# Side-chain swaps in a minibinder against a peptidoglycan binding domain protein

The target is a peptidoglycan binding domain protein from Actinomycetes.

Target sequence: MTDIDDLRWADNFPGREPCLGEIFCLTFIRGVDEREALRRMGGLPGSFATRTPSEMEAQKNFDNGYPEVASALPLGDWTVVFEPGGFHGTGLTPVLSRGTEAVSVLRHDYASPGFAYSVDGELVTGFDPTFPAYRTGADPDRLLTRMREVGFAMGEDDDNFDRDTARGLVLVERLTGVLPTLDALTGPLVSAHFEPWFTDKPKQPAGRPGVDGPVDAIAETRRLTGLLGLTGTPGLAEALAAAERGEKVTVSPESPLGRHVRDWLAESRRAGRSLNDHSGQVTEEKRRRAFDHGWLARALGAALQQVR

Starting binder: MIEELKEKIENMKPGESLLDILEDFAEELLGNPELSKEEFIEAERQYLEVAEEAQKSYREWRYGR

Co-folded model of the target and the binder:
């Protein structure tokens, strides 16, 4: 059993070695290899390559549309998906756990950290490891005994600020029997760009400003494509017609429709990044249109998951 | 709107995710094609200011840094 003091790299700050980073997510999936783990994340087939974390970070640039990037490390019966600077794995554990189980730990120094454990498509328990008394999932108490054993303070007024990421990883070791080393995570690994839009993760229904109550996602998609001049997008009419018939529609990222969705999402990410850097790379007019495309992708995703 | 976001951040409870709150609001506000040009520019400015302050405040509160 790993001593929590051996995991200082999980909570150290940059400049105090060893340190993995201020933001990362480590997600453990049982019984899948690296390529399948990344495919379950929404991995984009043409993006696979062996990369170090620095090379993964270099992929997140304007020309590439600021993609999400993850690597995979085989470790016993588990594969560990590593997102340097990323934070999607905890929310994806239900999707990742289909036919198996998945557990994830998120460190984020600028927002709430996370822990999630899912089995066969269902979140069993999830919590912020700094406030473990507040748990969600189908069986929130499933891990309670183990949580106490690894040192979580379970009072509603207790915090667990010290070494929260390391403690989460000790709990993962209790569940999986494995933990990665810093050297393994920082070496070259199979990696891919990924896009959760292409997974079965539930997508929030599209809303409309000024309208109370639910909006029909198919109708909203049609409204937005009309406003944006995109009604002729290849595959769109067929996908929406199938959704209207009550068929669940899956869009491959390699399909004509999927390639357009990828472009819409990339433009929206470029627009979001331009807000933070104050450059001139994206004009205000282009940024506005790019956000509209992001909203369209959200509406379409919800529409294609609608079962009638 | 932006006032609703500020209130939600100010009333955050232990265990709630600042990241989720910010992401949900950005998608709902900035993805609205019916905002006027002036409304969109102001919404972007207000969102960025609030989001940056919230994340800095979170880190300072959590880590003292």
């Amino acid at each position: 059993m790993t001593d929590i003091d051996d995991l200082r790299w999980a909570d150290n700050f940059p400049g105090r070695e060893p340190c993995l980073g201020e933001i990362f997510c480590l997600t453990f999936i049982r019984g899948v290899d690296e390529r399948e783990a990344l495919r379950r994340m929404g991995g984009l087939p043409g993006s696979f390559a062996t990369r170090t974390p620095s090379e993964m970070e270099a992929q997140k640039n304007f020309d590439n549309g600021y993609p999400e990037v993850a690597s995979a490390l085989p470790l016993g019966d588990w594969t560990v998906v590593f997102e340097p600077g990323g934070f999607h794995g905890t929310g994806l554990t239900p999707v990742l756990s289909r036919g198996t189980e998945a557990v994830s730990v998120l460190r984020h120094d600028y927002a709430s950290p996370g822990f999630a454990y899912s089995v066969d498509g269902e979140l069993v328990t999830g919590f912020d490891p700094t406030f473990p008394a507040y748990r969600t999932g189908a069986d929130p108490d499933r891990l309670l005994t183990r949580m106490r054993e690894v040192g979580f303070a379970m009072g509603e007024d207790d915090d667990n600020f010290d070494r929260d990421t390391a403690r989460g990883l000790v709990l993962v070791e209790r569940l999986t029997g494995v933990l990665p080393t810093l050297d393994a995570l920082t070496g070259p690994l199979v990696s891919a760009h990924f896009e959760p839009w292409f997974t079965d993760k539930p997508k929030q229904p599209a809303g409309r400003p000024g309208v109370d109550g639910p909006v029909d996602a198919i109708a909203e998609t049609r409204r937005l494509t009309g406003l944006l001049g995109l009604t002729g997008t290849p595959g769109l009419a067929e996908a929406l017609a199938a959704a209207e018939r009550g068929e669940k529609v899956t869009v491959s990222p390699e399909s004509p429709l999927g390639r357009h969705v990828r472009d819409w999402l990339a433009e929206s990410r470029r627009a979001g990044r331009s807000l933070n850097d104050h450059s001139g790379q994206v004009t205000e007019e282009k940024r506005r249109r790019a956000f509209d495309h992001g909203w369209l992708a959200r509406a379409l995703g919800a529409a294609l998951q609608q079962v009638r | 709107m932006i006032e609703e976001l500020k209130e939600k951040i100010e009333n955050m409870k232990p265990g709630e995710s600042l990241l989720d709150i910010l992401e949900d609001f950005a998608e709902e506000l900035l993805g609205n094609p019916e905002l006027s040009k002036e409304e969109f520019i102001e919404a972007e400015r207000q969102y960025l200011e609030v989001a940056e302050e919230a994340q800095k405040s979170y880190r300072e509160w959590r880590y003292g840094r």

Every structure and outcome here is a computed prediction, not a laboratory measurement.

## Helix 2 and the loop after it

The first mutant is Glu27Asp, in binder helix 2, where the glutamate forms a salt bridge with target Arg298. The swap is expected to enhance affinity and becomes the incumbent, the best design so far. Aspartate keeps the bridge, perhaps holding it with less flexibility.

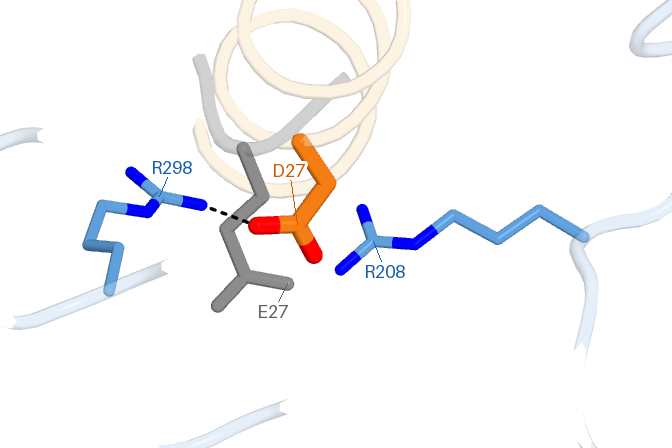
Glu27Asp near target Arg208 and Arg298, with the old side chain gray, the new one orange and target residues blue. These views use one predicted model apiece and draw its polar contacts as dashes; the text counts only contacts that most of the models share.

Leu30Val and Asn32Phe replace a helix 2 leucine that grazes target Trp295 and a loop asparagine with no steady contact. Computed binding holds about level, and the incumbent stays. Val30 packs against Trp295 and Phe32 against target Arg208, to no evident net benefit.

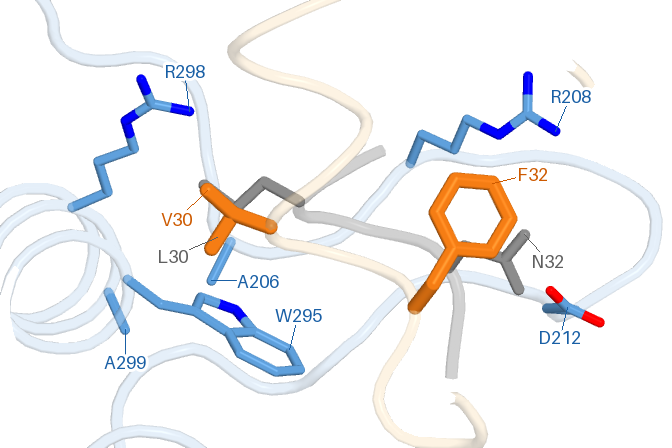
Leu30Val and Asn32Phe, with target Arg208, Trp295 and Arg298.

## Contacts along helices 2 and 3

Ala26Trp changes a helix 2 residue with no lasting contact, while Tyr63Asn removes a helix 3 ring that touches target Phe13 and hydrogen-bonds to Asp109. The modelled interaction gets stronger, and both swaps carry forward. The binder shifts, Trp26 meets target Phe291, and Asn63 retains only the Phe13 contact. New aromatic packing may outweigh the lost bond, though neither swap is tested alone.

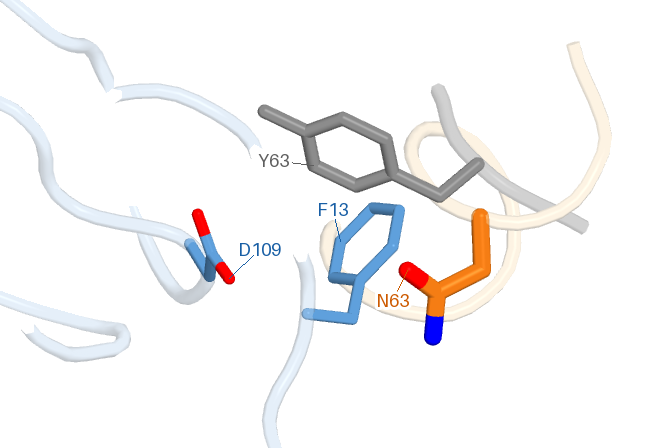
Tyr63Asn beside target Phe13 and Asp109.

Next come Met12Arg, at a loop position without a steady partner; Lys37Tyr, at a helix 3 lysine paired with target Glu285; and Asn63Phe, beside target Phe13. Computed binding goes up, making this the incumbent. In a shifted pose, Tyr37 hydrogen-bonds to target Glu284 and Arg287 and packs against them, Arg288 and Phe291. Phe63 touches Phe13 and Asp109, Arg12 brushes target Ser112, and Trp26 leaves Phe291. Tyrosine plausibly suits this charged helix by offering both a flat surface and a hydroxyl, but the three swaps share the credit.

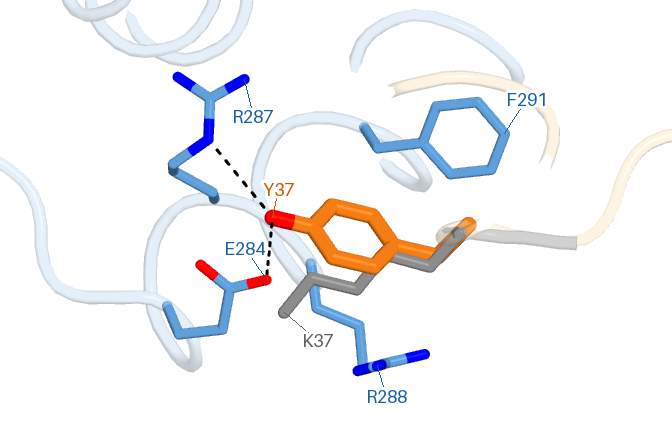
Lys37Tyr among target Glu284, Arg287, Arg288 and Phe291.

Pro33Phe alters a loop proline resting on target Gly207 and Trp295, and Phe63Arg replaces the ring against Phe13 and Asp109. Predicted affinity is essentially unchanged, so neither is kept. Phe33 reaches target Val215, Glu220, Trp295, Arg298 and Ala299, while Arg63 stays on Phe13 and pairs with target Glu22. Lost hydrogen bonds from binder Tyr37 and Arg62 may offset these additions.

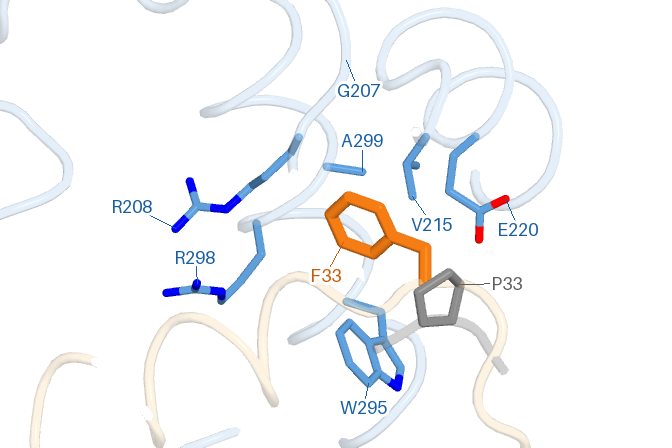
Pro33Phe, with target Gly207, Val215, Glu220, Trp295, Arg298 and Ala299.

## The two ends of helix 3

Tyr37Phe removes the hydroxyl from the ring bonded to target Glu284 and Arg287, and Phe40Met replaces a ring lying on target Phe291. The modelled interaction gets much weaker, and the mutant is dropped. Phe37 still touches Glu284 and Arg288 but makes no hydrogen bonds, Met40 finds no steady partner, and binder Asp27 loses its salt bridge. The hydroxyl, the aromatic packing or both probably help seat this end.

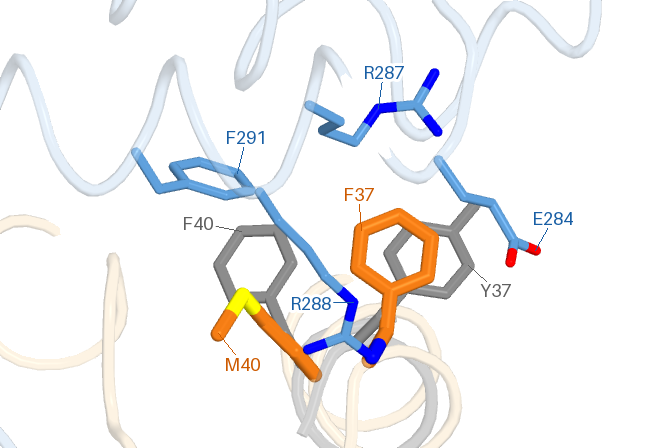
Tyr37Phe and Phe40Met, facing target Glu284, Arg287, Arg288 and Phe291.

Glu23Asp shortens a helix 2 side chain touching target Phe87. With it come Arg59Ile, at an arginine bonded to target Glu22 and Tyr110, and Phe63Ala, at the ring on Phe13 and Asp109. Together they are expected to reduce affinity sharply, and the incumbent stands. Asp23 and Ala63 lose steady contact, apparently too short to reach. Ile59 packs against Asp109 and Tyr110 but cannot supply the salt bridge or hydrogen bond.

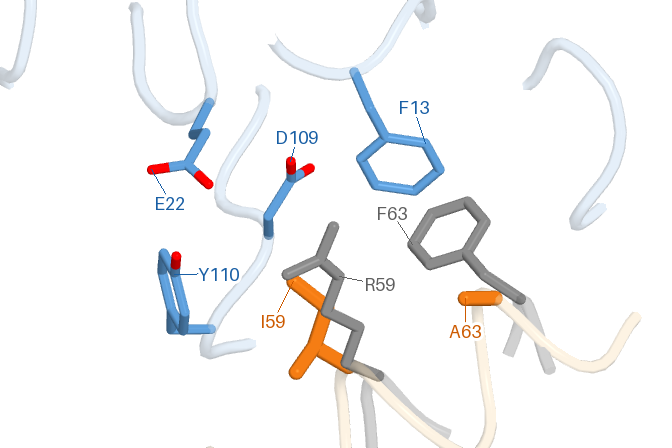
Arg59Ile and Phe63Ala, with target Phe13, Glu22, Asp109 and Tyr110.

Tyr37Met replaces the ring bonded to Glu284 and Arg287, while Arg62Asp reverses a charge that pairs with target Asp164, on a side chain also bonded to the backbone of target Phe161. Computed binding goes down steeply, and both are discarded. The binder repositions, with Met37 merely packing against Glu285 and Arg288, and Asp62 touching Phe13 close to the like-charged Asp109. Lost polar bonds and repulsion could both contribute.

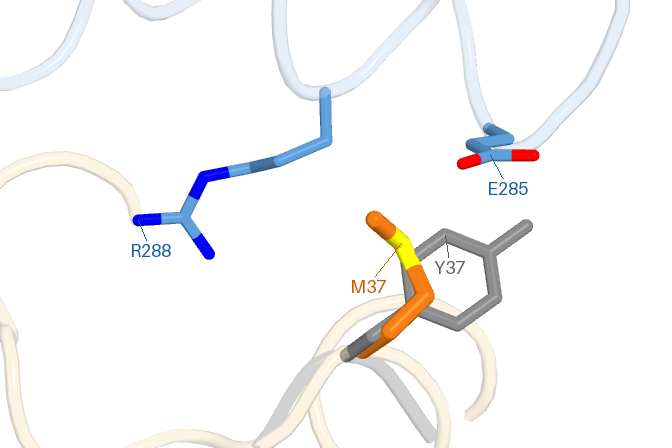
Tyr37Met beside target Glu285 and Arg288.

Glu4Met changes a helix 1 residue with no regular target contact, and Phe40Tyr adds a hydroxyl to the ring on Phe291. The modelled interaction stays about as strong, leaving the incumbent in place. Met4 gains no partner and Tyr40 keeps the packing, which suggests either ring can serve here.

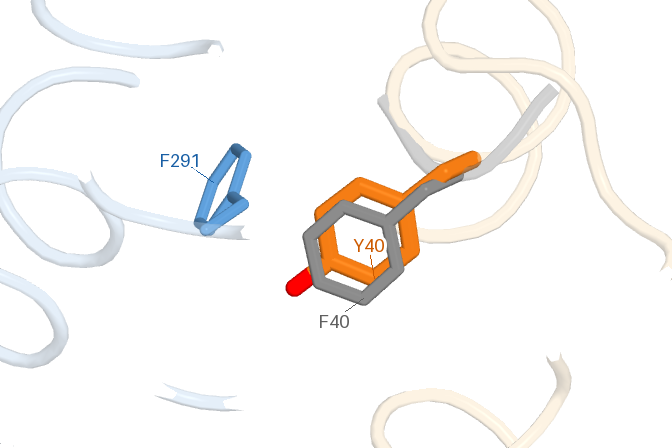
Phe40Tyr against target Phe291.

## The loops and helices around target Ser112 and Phe291

Ser17Tyr enlarges a loop residue that skims target Ser112, and Leu30Val trims a side chain now resting on Arg298. Computed binding goes down a long way, so the pair is set aside. Tyr17 hydrogen-bonds to the backbone of target Phe127 and Asp128, and Val30 packs against Phe291 and Trp295. However, the binder moves, and its Leu19, Glu23 and Asp27 each lose a contact. The bulky tyrosine may displace helix 2, since Val30 appeared earlier without a net cost, albeit in a different background.

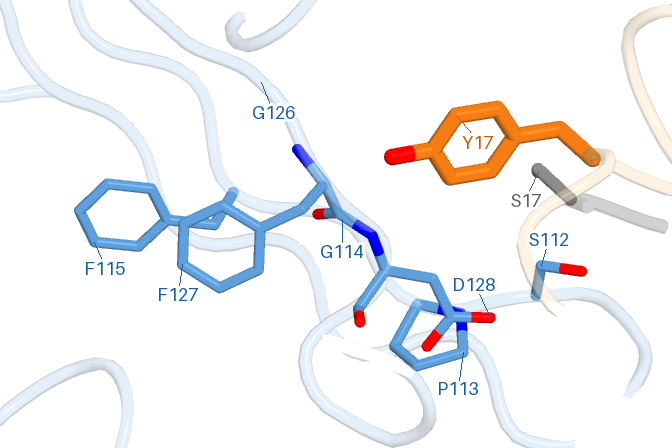
Ser17Tyr near target Ser112, Phe127 and Asp128.

Glu34Ser and Glu44Leu remove two acids, one in a loop without steady contact, the other in helix 3 just reaching target Gly272 and Leu275. This mutant is expected to enhance affinity and takes over as incumbent. Leu44 packs against Leu275 and Phe291, binder Phe40 gains Trp295, and Ser34 lightly touches the target loop from Arg208 to Asp212. A nonpolar side chain probably suits the Leu275 patch better than a charge, though serine may also help. Tyr37's bond to Arg287 disappears, so it seems dispensable.

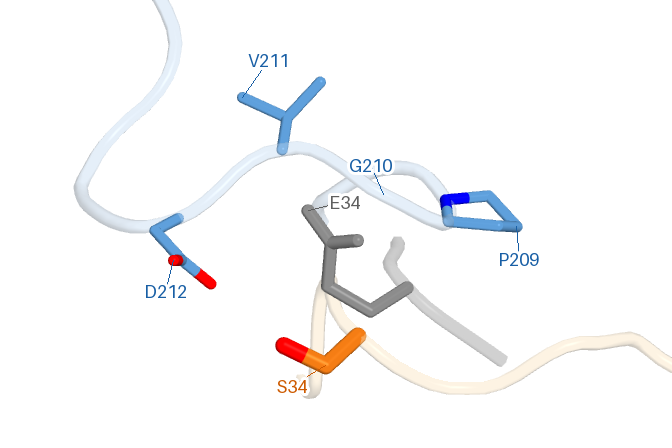
Glu34Ser alongside target Pro209, Gly210, Val211 and Asp212.

Leu19Ala cuts back a helix 2 residue that packs against target Phe87, His108 and Ala111 and shares a backbone hydrogen bond with Ala111. The modelled interaction gets weaker, and leucine stays. Alanine only grazes Ala111 and Ser112. This lone swap suggests the site needs nonpolar bulk, which may also position the backbone bond.

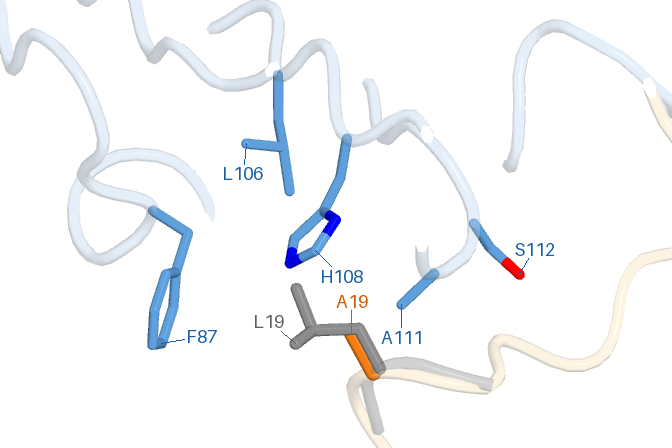
Leu19Ala, with target Phe87, His108, Ala111 and Ser112.

Ser36Ile changes a loop residue in faint contact with target Pro209, and Tyr58Thr replaces a helix 3 ring spanning target Asp109 to Ser112. The pair is expected to reduce affinity greatly and is not adopted. Ile36 makes no steady contact, Thr58 reaches only Tyr110 and Ala111, and binder Leu19 and Leu30 lose backbone hydrogen bonds. Losing the broad ring is the likelier cause, though it is not isolated.

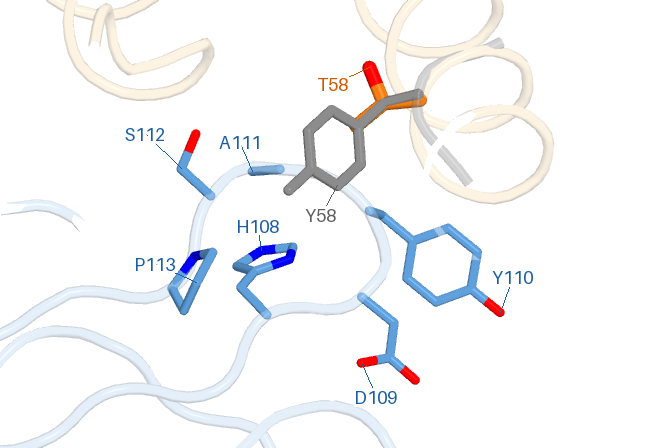
Tyr58Thr against the target stretch from His108 to Pro113.

Arg12Leu replaces the loop arginine brushing Ser112, and Phe40Tyr is tried again, at a ring now touching both Phe291 and Trp295. Computed binding goes down, and the incumbent remains. Tyr40 keeps both partners, Leu12 has none, and Leu19's backbone bond is lost. Tyrosine's earlier tolerance points tentatively to position 12, but its slight contact hardly explains the drop.

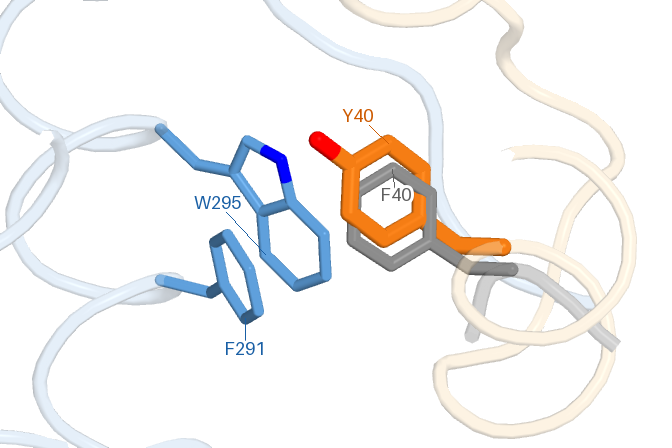
Phe40Tyr beside target Phe291 and Trp295.

## What the predictions favor

The best design carries Met12Arg, Ala26Trp, Glu27Asp, Glu34Ser, Lys37Tyr, Glu44Leu and Tyr63Phe. Its predicted binding is far stronger than the starting binder's, and its interface is modelled with confidence.

Final binder: MIEELKEKIENRKPGESLLDILEDFWDELLGNPSLSYEEFIEALRQYLEVAEEAQKSYREWRFGR

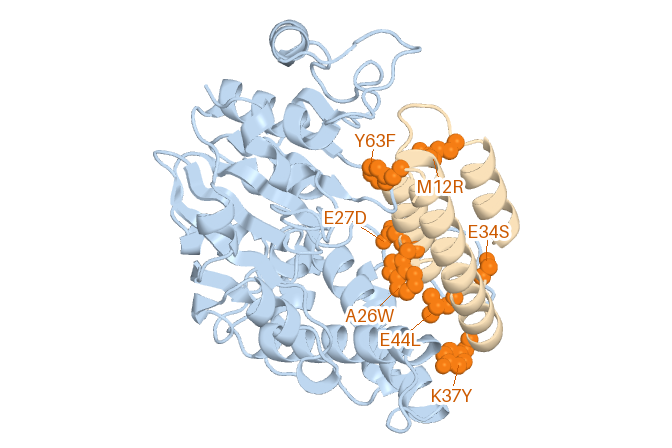
The final complex, with the target pale blue, the binder pale orange and side chains that differ from the start as orange spheres.

Against the target's helices, the predictions favor aspartate at binder position 27 for Arg298, tyrosine at 37 for Glu284 and Arg288, an aromatic ring at 40 on Phe291 and Trp295, and leucine at 44 on Leu275 and Phe291.

Against its loops, they favor leucine at binder position 19 beside Phe87 and Ala111, tyrosine at 58 along Asp109 to Ser112, and arginines at 59 and 62 for the target's Glu22 and Asp164. Position 63 accepts varied side chains that reach Phe13. Only the preferences at 19 and 27 rest on single swaps.

The predictions argue against shrinking 19 or 58, removing the hydroxyl at 37 or the ring at 40, placing an acid at 62, and adding bulk at 17, where new contacts come with losses along helix 2.